Designing a minibinder against a Halosimplex SelT/SelW/SelH family protein

An arginine, with its long stalk and charged tip, projects from a β-strand of the target, a SelT/SelW/SelH family protein from Halosimplex. That strand and the end of a nearby helix form the site for a 90-residue minibinder. All structures here are computed rather than measured, as is every verdict on whether an edit strengthens, weakens or preserves binding.

Target sequence: MTTVTLTYCVPCGFRERALDTQEAILTSLEGEIDRFELVMGDHGVFRVEVGDEIVFEKERDTFDVDAIVRNVRGEL

Starting binder: DTLTLEKEYLEGGELRAIARDGDSRLRITVSADGRATVEELTDDPAITDISASASASLNPDRLAVSVAYTDDRGRRRLVIFFFNLDELAD

Folding the sequences together gives this model.
């Protein structure tokens, strides 16, 4: 079972970015994903994980949706 | 912890799924007309404010079932499960 998790900060105004990222991931990879999870957090978080592997984290990485999709694909 | 599937099956033309988050168990039912309902199977569940909906996924052979809930840390979660309906049918 393959899970992709997107955690984003609600009060930071990241909702539209989170939904755009979700759409990009699912448009390309929905057939290879068993479960997609959105977690509504706080404190500036914006993170994408495949299973336990962090493939994007705002404080570490430059935001690039195409790169996020490639990295998710690479962990599938 | 997050909500995960234990089993899924068709019953009377309806999709049924059993999902668990820790000690909390749910039964999710999607009727033939696409309405989703959720039934808590645990007497004192740690997760609350649970609702479910179903929609066509971007892949026409799959059904997307979304479950929204508040986890035991008070965070809101939306989990989308993807089901291949042909694989569940006999």
């Amino acid at each position: 079972m393959t899970t992709v998790t997107l955690t984003y900060c609600v009060p930071c105004g990241f909702r539209e970015r989170a939904l755009d990222t979700q759409e990009a991931i699912l448009t390309s990879l929905e057939g290879e994903i068993d479960r997609f999870e959105l977690v509504m957090g706080d404190h500036g978080v914006f993170r994408v994980e495949v299973g336990d592997e962090i493939v994007f984290e705002k404080e570490r990485d430059t935001f690039d949706v195409d790169a996020i999709v490639r990295n998710v694909r690479g962990e599938l | 912890d997050t909500l995960t599937l234990e089993k899924e099956y068709l019953e009377g033309g309806e999709l049924r799924a059993i999902a668990r988050d820790g000690d909390s168990r749910l039964r999710i039912t999607v009727s033939a007309d696409g309405r989703a309902t959720v039934e808590e199977l645990t007497d004192d569940p740690a997760i609350t404010d649970i609702s479910a909906s179903a929609s066509a996924s971007l892949n026409p052979d799959r059904l997307a079932v979304s479950v929204a809930y508040t986890d035991d840390r008070g965070r809101r979660r939306l989990v989308i499960f993807f089901f291949n309906l042909d694989e569940l049918a006999d």

The arginine is the target's Arg35. In the starting model, the binder's seventh strand lies alongside it, with Arg76, Leu78, Ile80 and Phe82 forming backbone hydrogen bonds to the target's Met40, Leu38, Phe36 and Asp34, respectively. Binder residues 57 to 62 meet the helix around the target's Glu30, and the binder's N-terminus reaches Arg35 and Glu37. Each trial edits the running best, initially this design.

Trial 1. The binder's tyrosine 69 goes to serine and leucine 78 to phenylalanine. Tyr69, on the sixth strand, grazes the target's Glu37, while Leu78 pairs with and packs against the target's Leu38. The predicted consequence is weakened binding, and both edits are dropped. No reliable complex emerges. A ring may fit poorly beside Leu38, or the loss of the tyrosine may unsettle the binder's sheet.

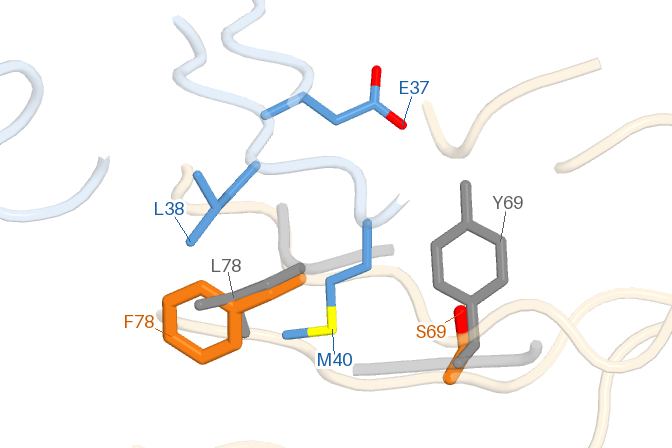
Leucine 78 to phenylalanine and tyrosine 69 to serine near the target's Glu37, Leu38 and Met40, with old side chains gray, new ones orange and target residues blue. Throughout, dashed lines are the polar contacts of just the one model drawn; a bond that most other predictions lack is treated as absent in the text.

Trial 2. Serine 57 goes to lysine and leucine 78 to phenylalanine. The binder's Ser57, in a loop, hydrogen-bonds to the target's Glu30, and Leu78 rests against Leu38. The computation gives much weaker binding, and the pair is discarded. Again the binder finds no dependable placement. Phe78 is common to both setbacks, which casts suspicion on its bulk, although it is never tested alone.

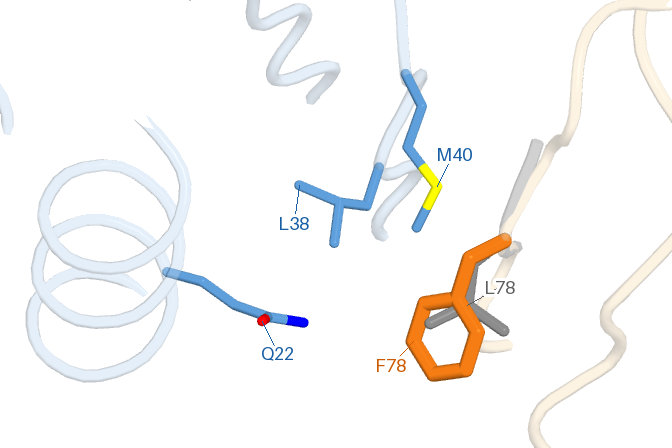
Leucine 78 to phenylalanine, with the target's Gln22, Leu38 and Met40.

Trial 3. Consider glutamate 8 to alanine, on the binder's first strand, where the glutamate makes no lasting contact with the target. The edit is predicted to help binding and is carried forward. Ala8 makes no such contact either, but the binder's Arg62 gains a hydrogen bond to the backbone of the target's Gly31, and Phe82 now packs against Ile33. The effect seems indirect; removing a negative charge may suit this acidic target.

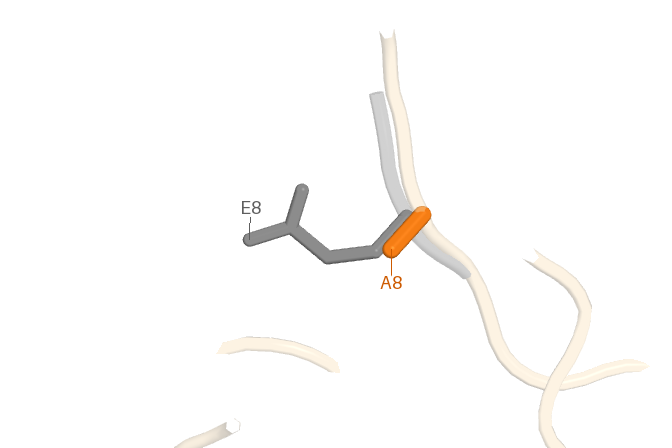
Glutamate 8 to alanine, with no target residue near enough to draw.

Trial 4. Arginine 62 goes to tyrosine and valine 79 to tryptophan. From the sixth strand, the binder's Arg62 hydrogen-bonds to the backbone of the target's Glu30, Gly31 and Ile33, while Val79 lies against Arg35 and Glu37. With these edits, predicted binding appears greatly diminished, and neither is kept. The model yields no trustworthy arrangement. Tyrosine cannot reproduce arginine's fan of hydrogen-bond donors, and tryptophan may crowd the paired strands; either could be responsible.

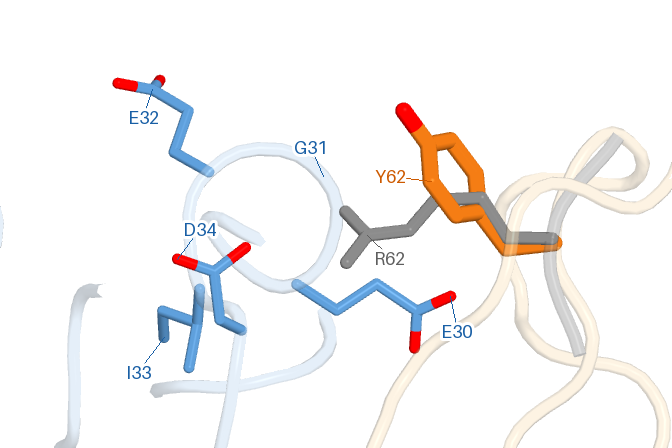
Arginine 62 to tyrosine, overlaid on the earlier pose, with the target's Glu30, Gly31, Ile33 and Asp34.

Trial 5. Arginine 76 goes to tyrosine, as does phenylalanine 82. The binder's Arg76 pairs with and packs against the target's Met40. Phe82 pairs with Asp34 and also nestles against Leu26, Glu30 and Ile33. If these edits go ahead, the running best is expected to be by far the better binder, so it stays. The variant cannot be placed with confidence. A hydroxyl at 82 may be costly to bury, but both ends of the strand pairing have changed at once.

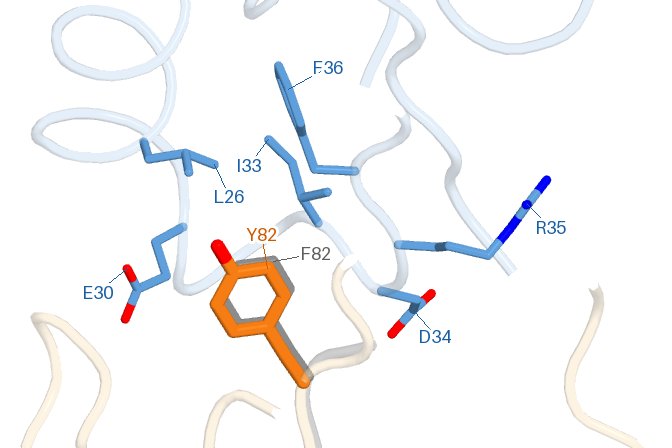
Phenylalanine 82 to tyrosine, with the target's Leu26, Glu30, Ile33 and Asp34.

Trial 6. Threonine 2 goes to serine in the binder's N-terminal loop, where the threonine currently hydrogen-bonds to the target's Glu37. The modelled consequence is strengthened binding, and the edit is retained. Ser2 hydrogen-bonds to the target's Arg35. Serine keeps the hydroxyl but lacks the methyl group, which plausibly frees it to approach these charged side chains at a better angle.

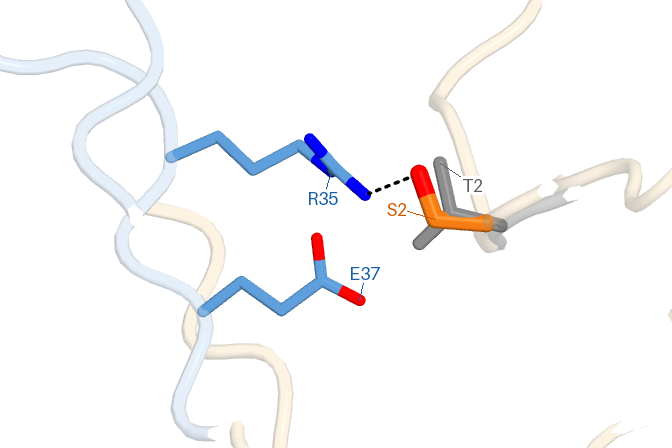
Threonine 2 to serine, with the target's Arg35 and Glu37.

Trial 7. Threonine 4 goes to valine on the binder's first strand, where the threonine only brushes the target's Arg35. Computed binding is essentially unaltered, and the running best stands. Valine makes the same glancing contact. The two side chains have nearly the same shape, so the hydroxyl evidently contributes little here.

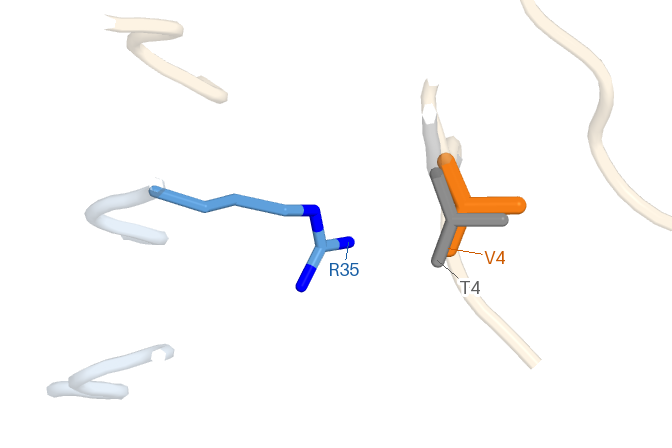
Threonine 4 to valine beside the target's Arg35.

Trial 8. Take leucine 58 to glycine. This binder loop residue packs against the target's Thr27 and Glu30 and hydrogen-bonds to Glu30 through its backbone. The edit makes no appreciable difference to predicted binding and is not adopted. Gly58 gives up the packing but keeps the hydrogen bond, suggesting that in this version of the loop the side chain is dispensable.

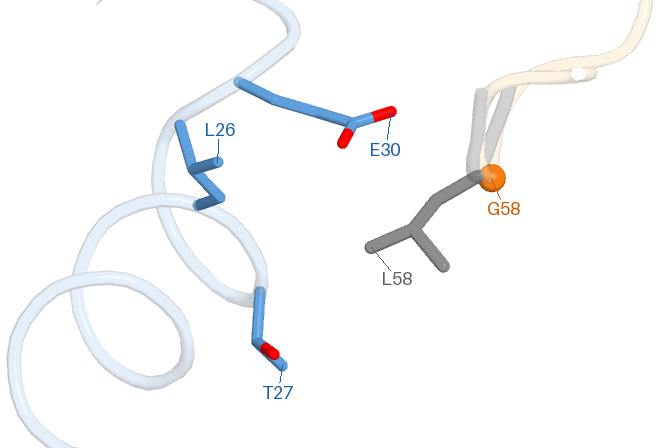
Leucine 58 to glycine, with the target's Leu26, Thr27 and Glu30.

Trial 9. Alanine 56 goes to proline and serine 57 to glycine. The binder's Ala56, at the end of the fifth strand, has no persistent target contact, whereas Ser57 hydrogen-bonds to the target's Glu30. In the presence of both edits, modelled binding appears enhanced, and they join the running best. Pro56 stays clear of the target and Gly57 only skims Glu30, so the contacts do not explain the gain. A rigid proline followed by a pliable glycine often favors a turn, and together they may shape the loop better.

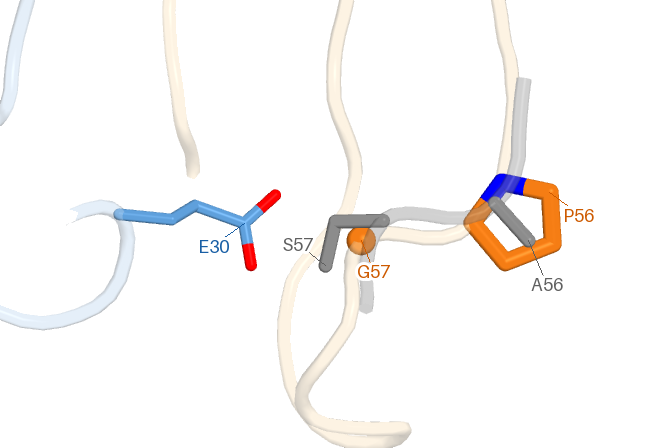
Serine 57 to glycine and alanine 56 to proline near the target's Glu30.

Trial 10. Leucine 58 goes to glycine and glutamate 87 to arginine. The binder's Leu58 still contacts the target's Thr27 and Glu30, while Glu87, in the C-terminal loop, holds no steady contact. If the pair goes ahead, the running best is predicted to remain the better binder, so it is kept. Gly58 retains only its backbone hydrogen bond, Arg87 finds no partner, and Arg62 loses its hydrogen bond to the target's Gly31. Gly58 alone was neutral earlier, so the cost may come from Arg87 or from a loop loosened by consecutive glycines.

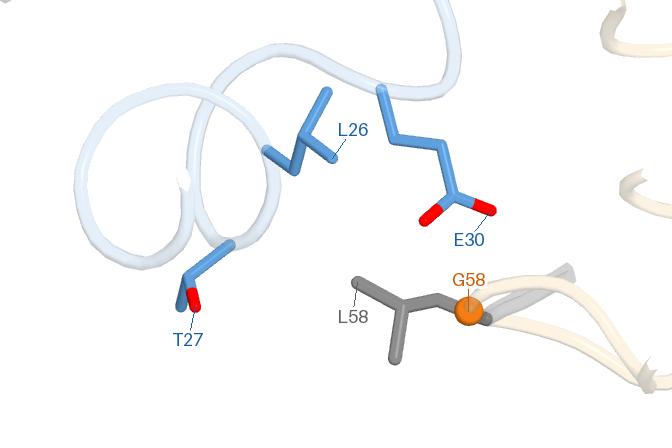
Leucine 58 to glycine, shown against the target's Leu26, Thr27 and Glu30.

Trial 11. Threonine 4 to valine returns on the updated binder, where Thr4 still grazes the target's Arg35. The predicted consequence is preserved binding, and threonine stays. Val4 touches Arg35 just as lightly. The binder's Arg75 stops packing against the target's Val39 without evident cost, which suggests that this contact is minor.

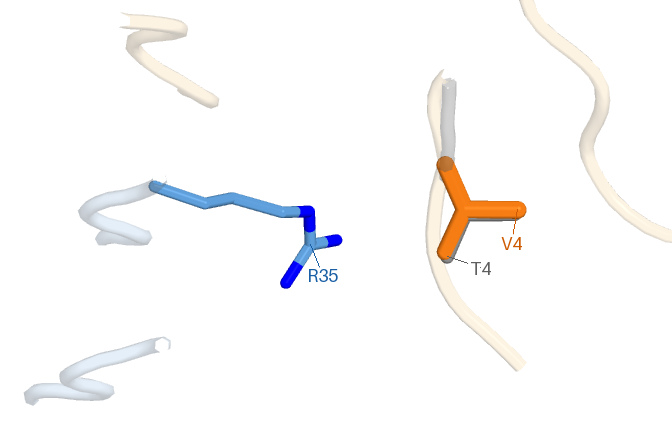
Threonine 4 to valine, with the target's Arg35.

Trial 12. Leucine 58 goes to phenylalanine and arginine 62 to glutamine. The binder's Leu58 lies against the target's Thr27 and Glu30, and Arg62 grips the backbone of Glu30, Gly31 and Ile33. Computed binding is far weaker, and both edits are set aside. No convincing complex is found. Glutamine can donate hydrogen bonds but is shorter and uncharged, so it may hold the helix end poorly; the larger ring at 58 could also interfere.

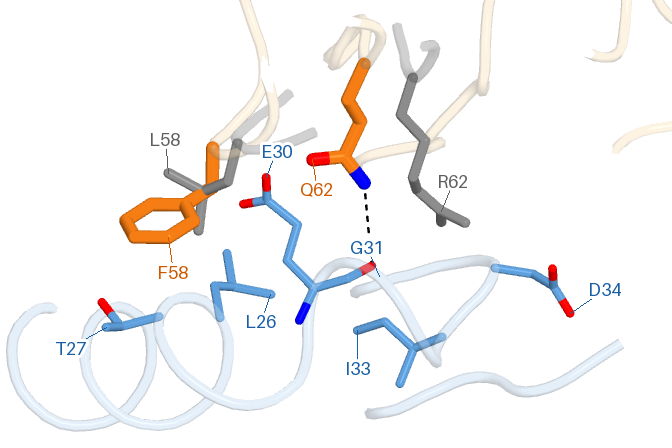
Arginine 62 to glutamine and leucine 58 to phenylalanine, with the target's Thr27, Glu30, Gly31 and Ile33.

Trial 13. Consider leucine 3 to glutamate with glycine 57 to asparagine. The binder's Leu3 makes a backbone hydrogen bond to the target's Arg35, and Gly57 lightly touches Glu30. The pair hurts predicted binding badly and is rejected. Glu3 merely grazes the target's Met1 and Arg35. Asn57 hydrogen-bonds to Glu30, but Leu58 loses its own bond there, and Ser2 loses its bonds to Arg35 and Glu37. The binder's Thr4 now meets Met1, while its Arg20 and Asp21 meet Arg35. The binder seems to have shifted, and the new contacts apparently do not repay those lost.

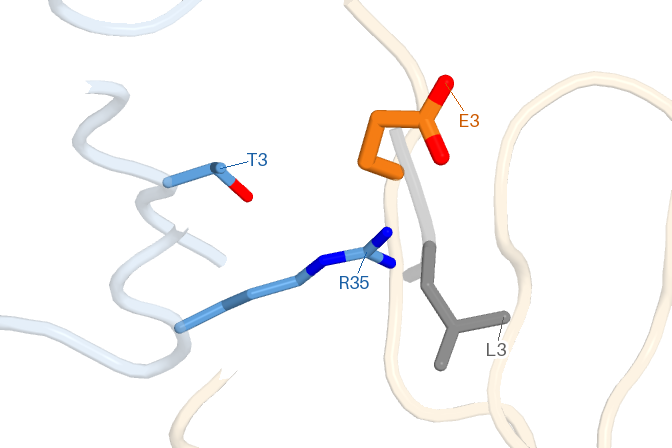
Leucine 3 to glutamate, with the old binder overlaid on the new pose, near the target's Thr3 and Arg35.

Trial 14. Arginine 62 goes to leucine and arginine 75 to lysine. The binder's Arg62 bonds to the target's backbone around Gly31, and Arg75, on the seventh strand, packs against Val39. With these edits, modelled binding appears sharply diminished, and the running best is unchanged. Lys75 preserves the Val39 contact, but Leu62 only leans on Glu30, and Phe82 no longer packs against Asp34. Losing Arg62 is the likelier cause, since a helix end exposes carbonyl oxygens that arginine can bond to and leucine cannot. This fits the tyrosine and glutamine variants, though none isolates the position.

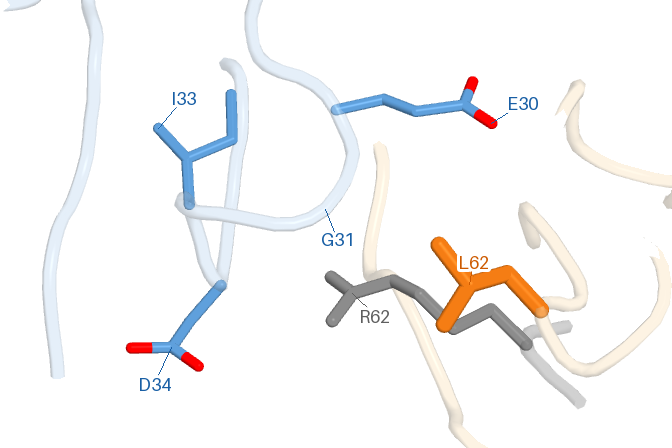
Arginine 62 to leucine, with the target's Glu30, Gly31, Ile33 and Asp34.

Trial 15. Alanine 19 goes to leucine on the binder's second strand, and alanine 89 to proline near its C-terminus. Neither alanine makes a lasting target contact. If these edits go ahead, the running best is expected to be outperformed, so both are carried forward. The new residues do not engage the target either, leaving the gain unexplained by contacts. Leucine may improve the binder's internal packing, or proline may restrain its tail.

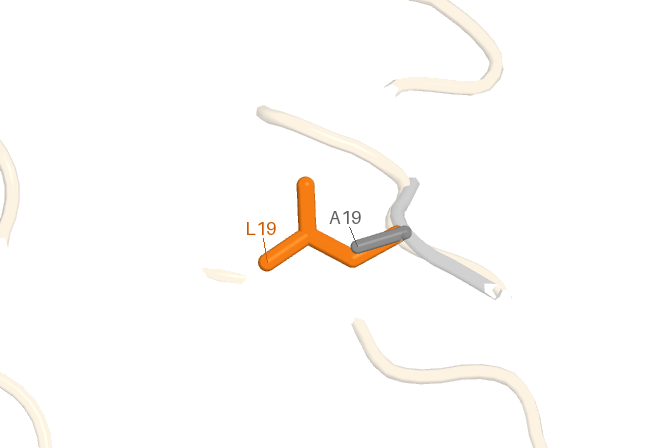
Alanine 19 to leucine, with no target residue close enough to show.

Trial 16. Arginine 16 goes to valine on the binder's second strand, and isoleucine 50 to valine in a loop. Neither original residue has a steady hold on the target. The computed consequence is preserved binding, and the edits are left out. Both valines also stay off the interface, which is consistent with so little change.

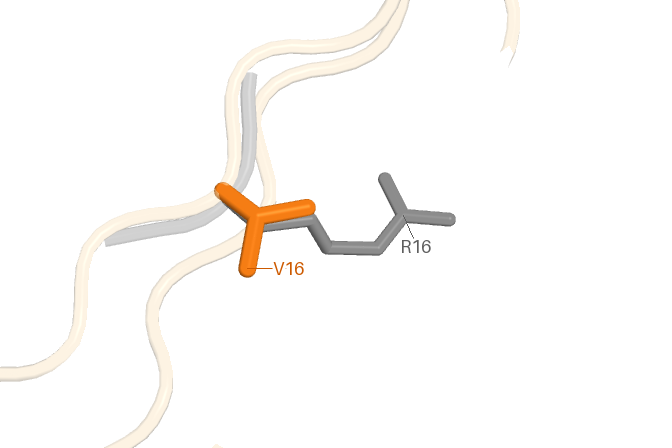
Arginine 16 to valine, with no target residue within drawing range.

Trial 17. Glycine 57 goes to methionine and valine 79 to arginine. The binder's Gly57 skims the target's Glu30, and Val79 sits against Arg35 and Glu37. The computation gives far weaker binding, and neither edit is kept. No credible docking results. Arginine at 79 might seem a partner for Glu37, but it would also neighbor the like-charged Arg35 and, like tryptophan, may be too large. Methionine could equally disturb the turn at 57.

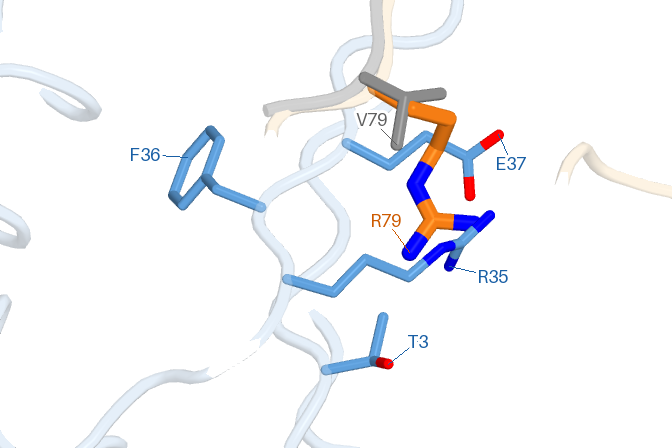
Valine 79 to arginine, overlaid on the earlier pose, with the target's Arg35, Phe36 and Glu37.

Trial 18. Take alanine 46 to serine, in a binder loop with no sustained target contact. The edit leaves predicted binding about the same and is not adopted. Ser46 also makes no steady contact, so its hydroxyl presumably has little bearing on the interface.

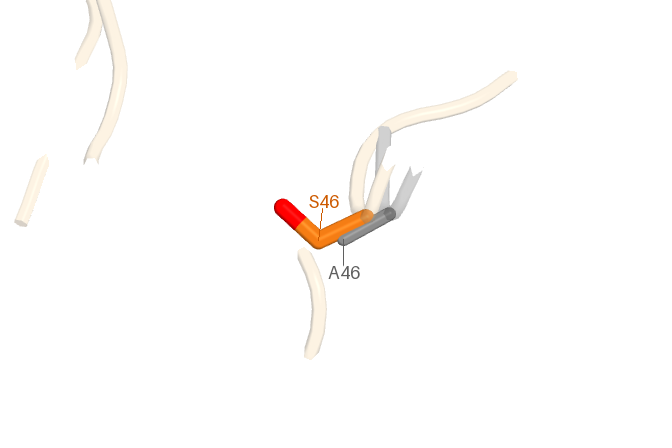
Alanine 46 to serine, with no target residue nearby to draw.

The best design overall is the one from trial 15. It carries Ser2, Ala8, Leu19, Pro56, Gly57 and Pro89, has a confidently modelled interface, and is predicted to bind far better than the starting design.

Final binder: DSLTLEKAYLEGGELRAILRDGDSRLRITVSADGRATVEELTDDPAITDISASASPGLNPDRLAVSVAYTDDRGRRRLVIFFFNLDELPD

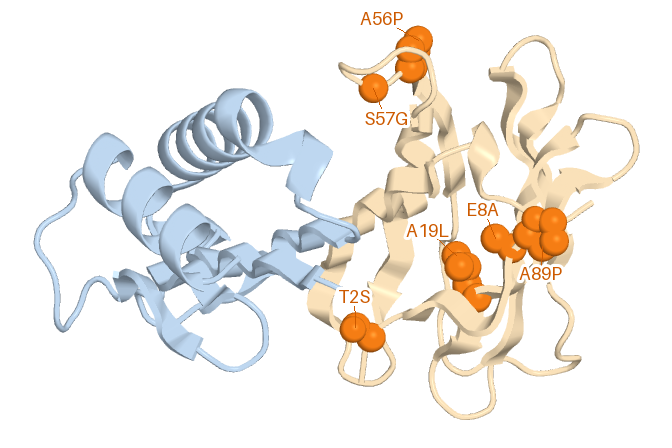
The final complex, with the target pale blue, the binder pale orange and the side chains that differ from the start as orange spheres.

Against this target, the predictions favor a binder strand that pairs with the backbone from Asp34 to Met40, here through Arg76, Leu78, Ile80 and Phe82. Along it, they favor leucine at 78 against the target's Leu38, a compact valine at 79 against Arg35 and Glu37, and a nonpolar ring at 82 against Leu26 and Ile33. The binder's Arg77 forms a salt bridge with Glu37 and Phe81 packs against Arg35, though neither is varied. At the target's helix end, the models favor arginine at 62 to bond to the backbone, along with a Pro56–Gly57 turn followed by Leu58, whose backbone bonds to Glu30. Near Arg35 they favor a small hydroxyl side chain at 2 and the backbone hydrogen bond from Leu3.

The predictions argue against replacing Arg62, enlarging the side chains at 57, 78, 79 or 82, and placing an acid at 3, although each warning rests on paired edits. They also favor attention to positions away from the interface, since several of the gains come from residues that make no steady contact with the target.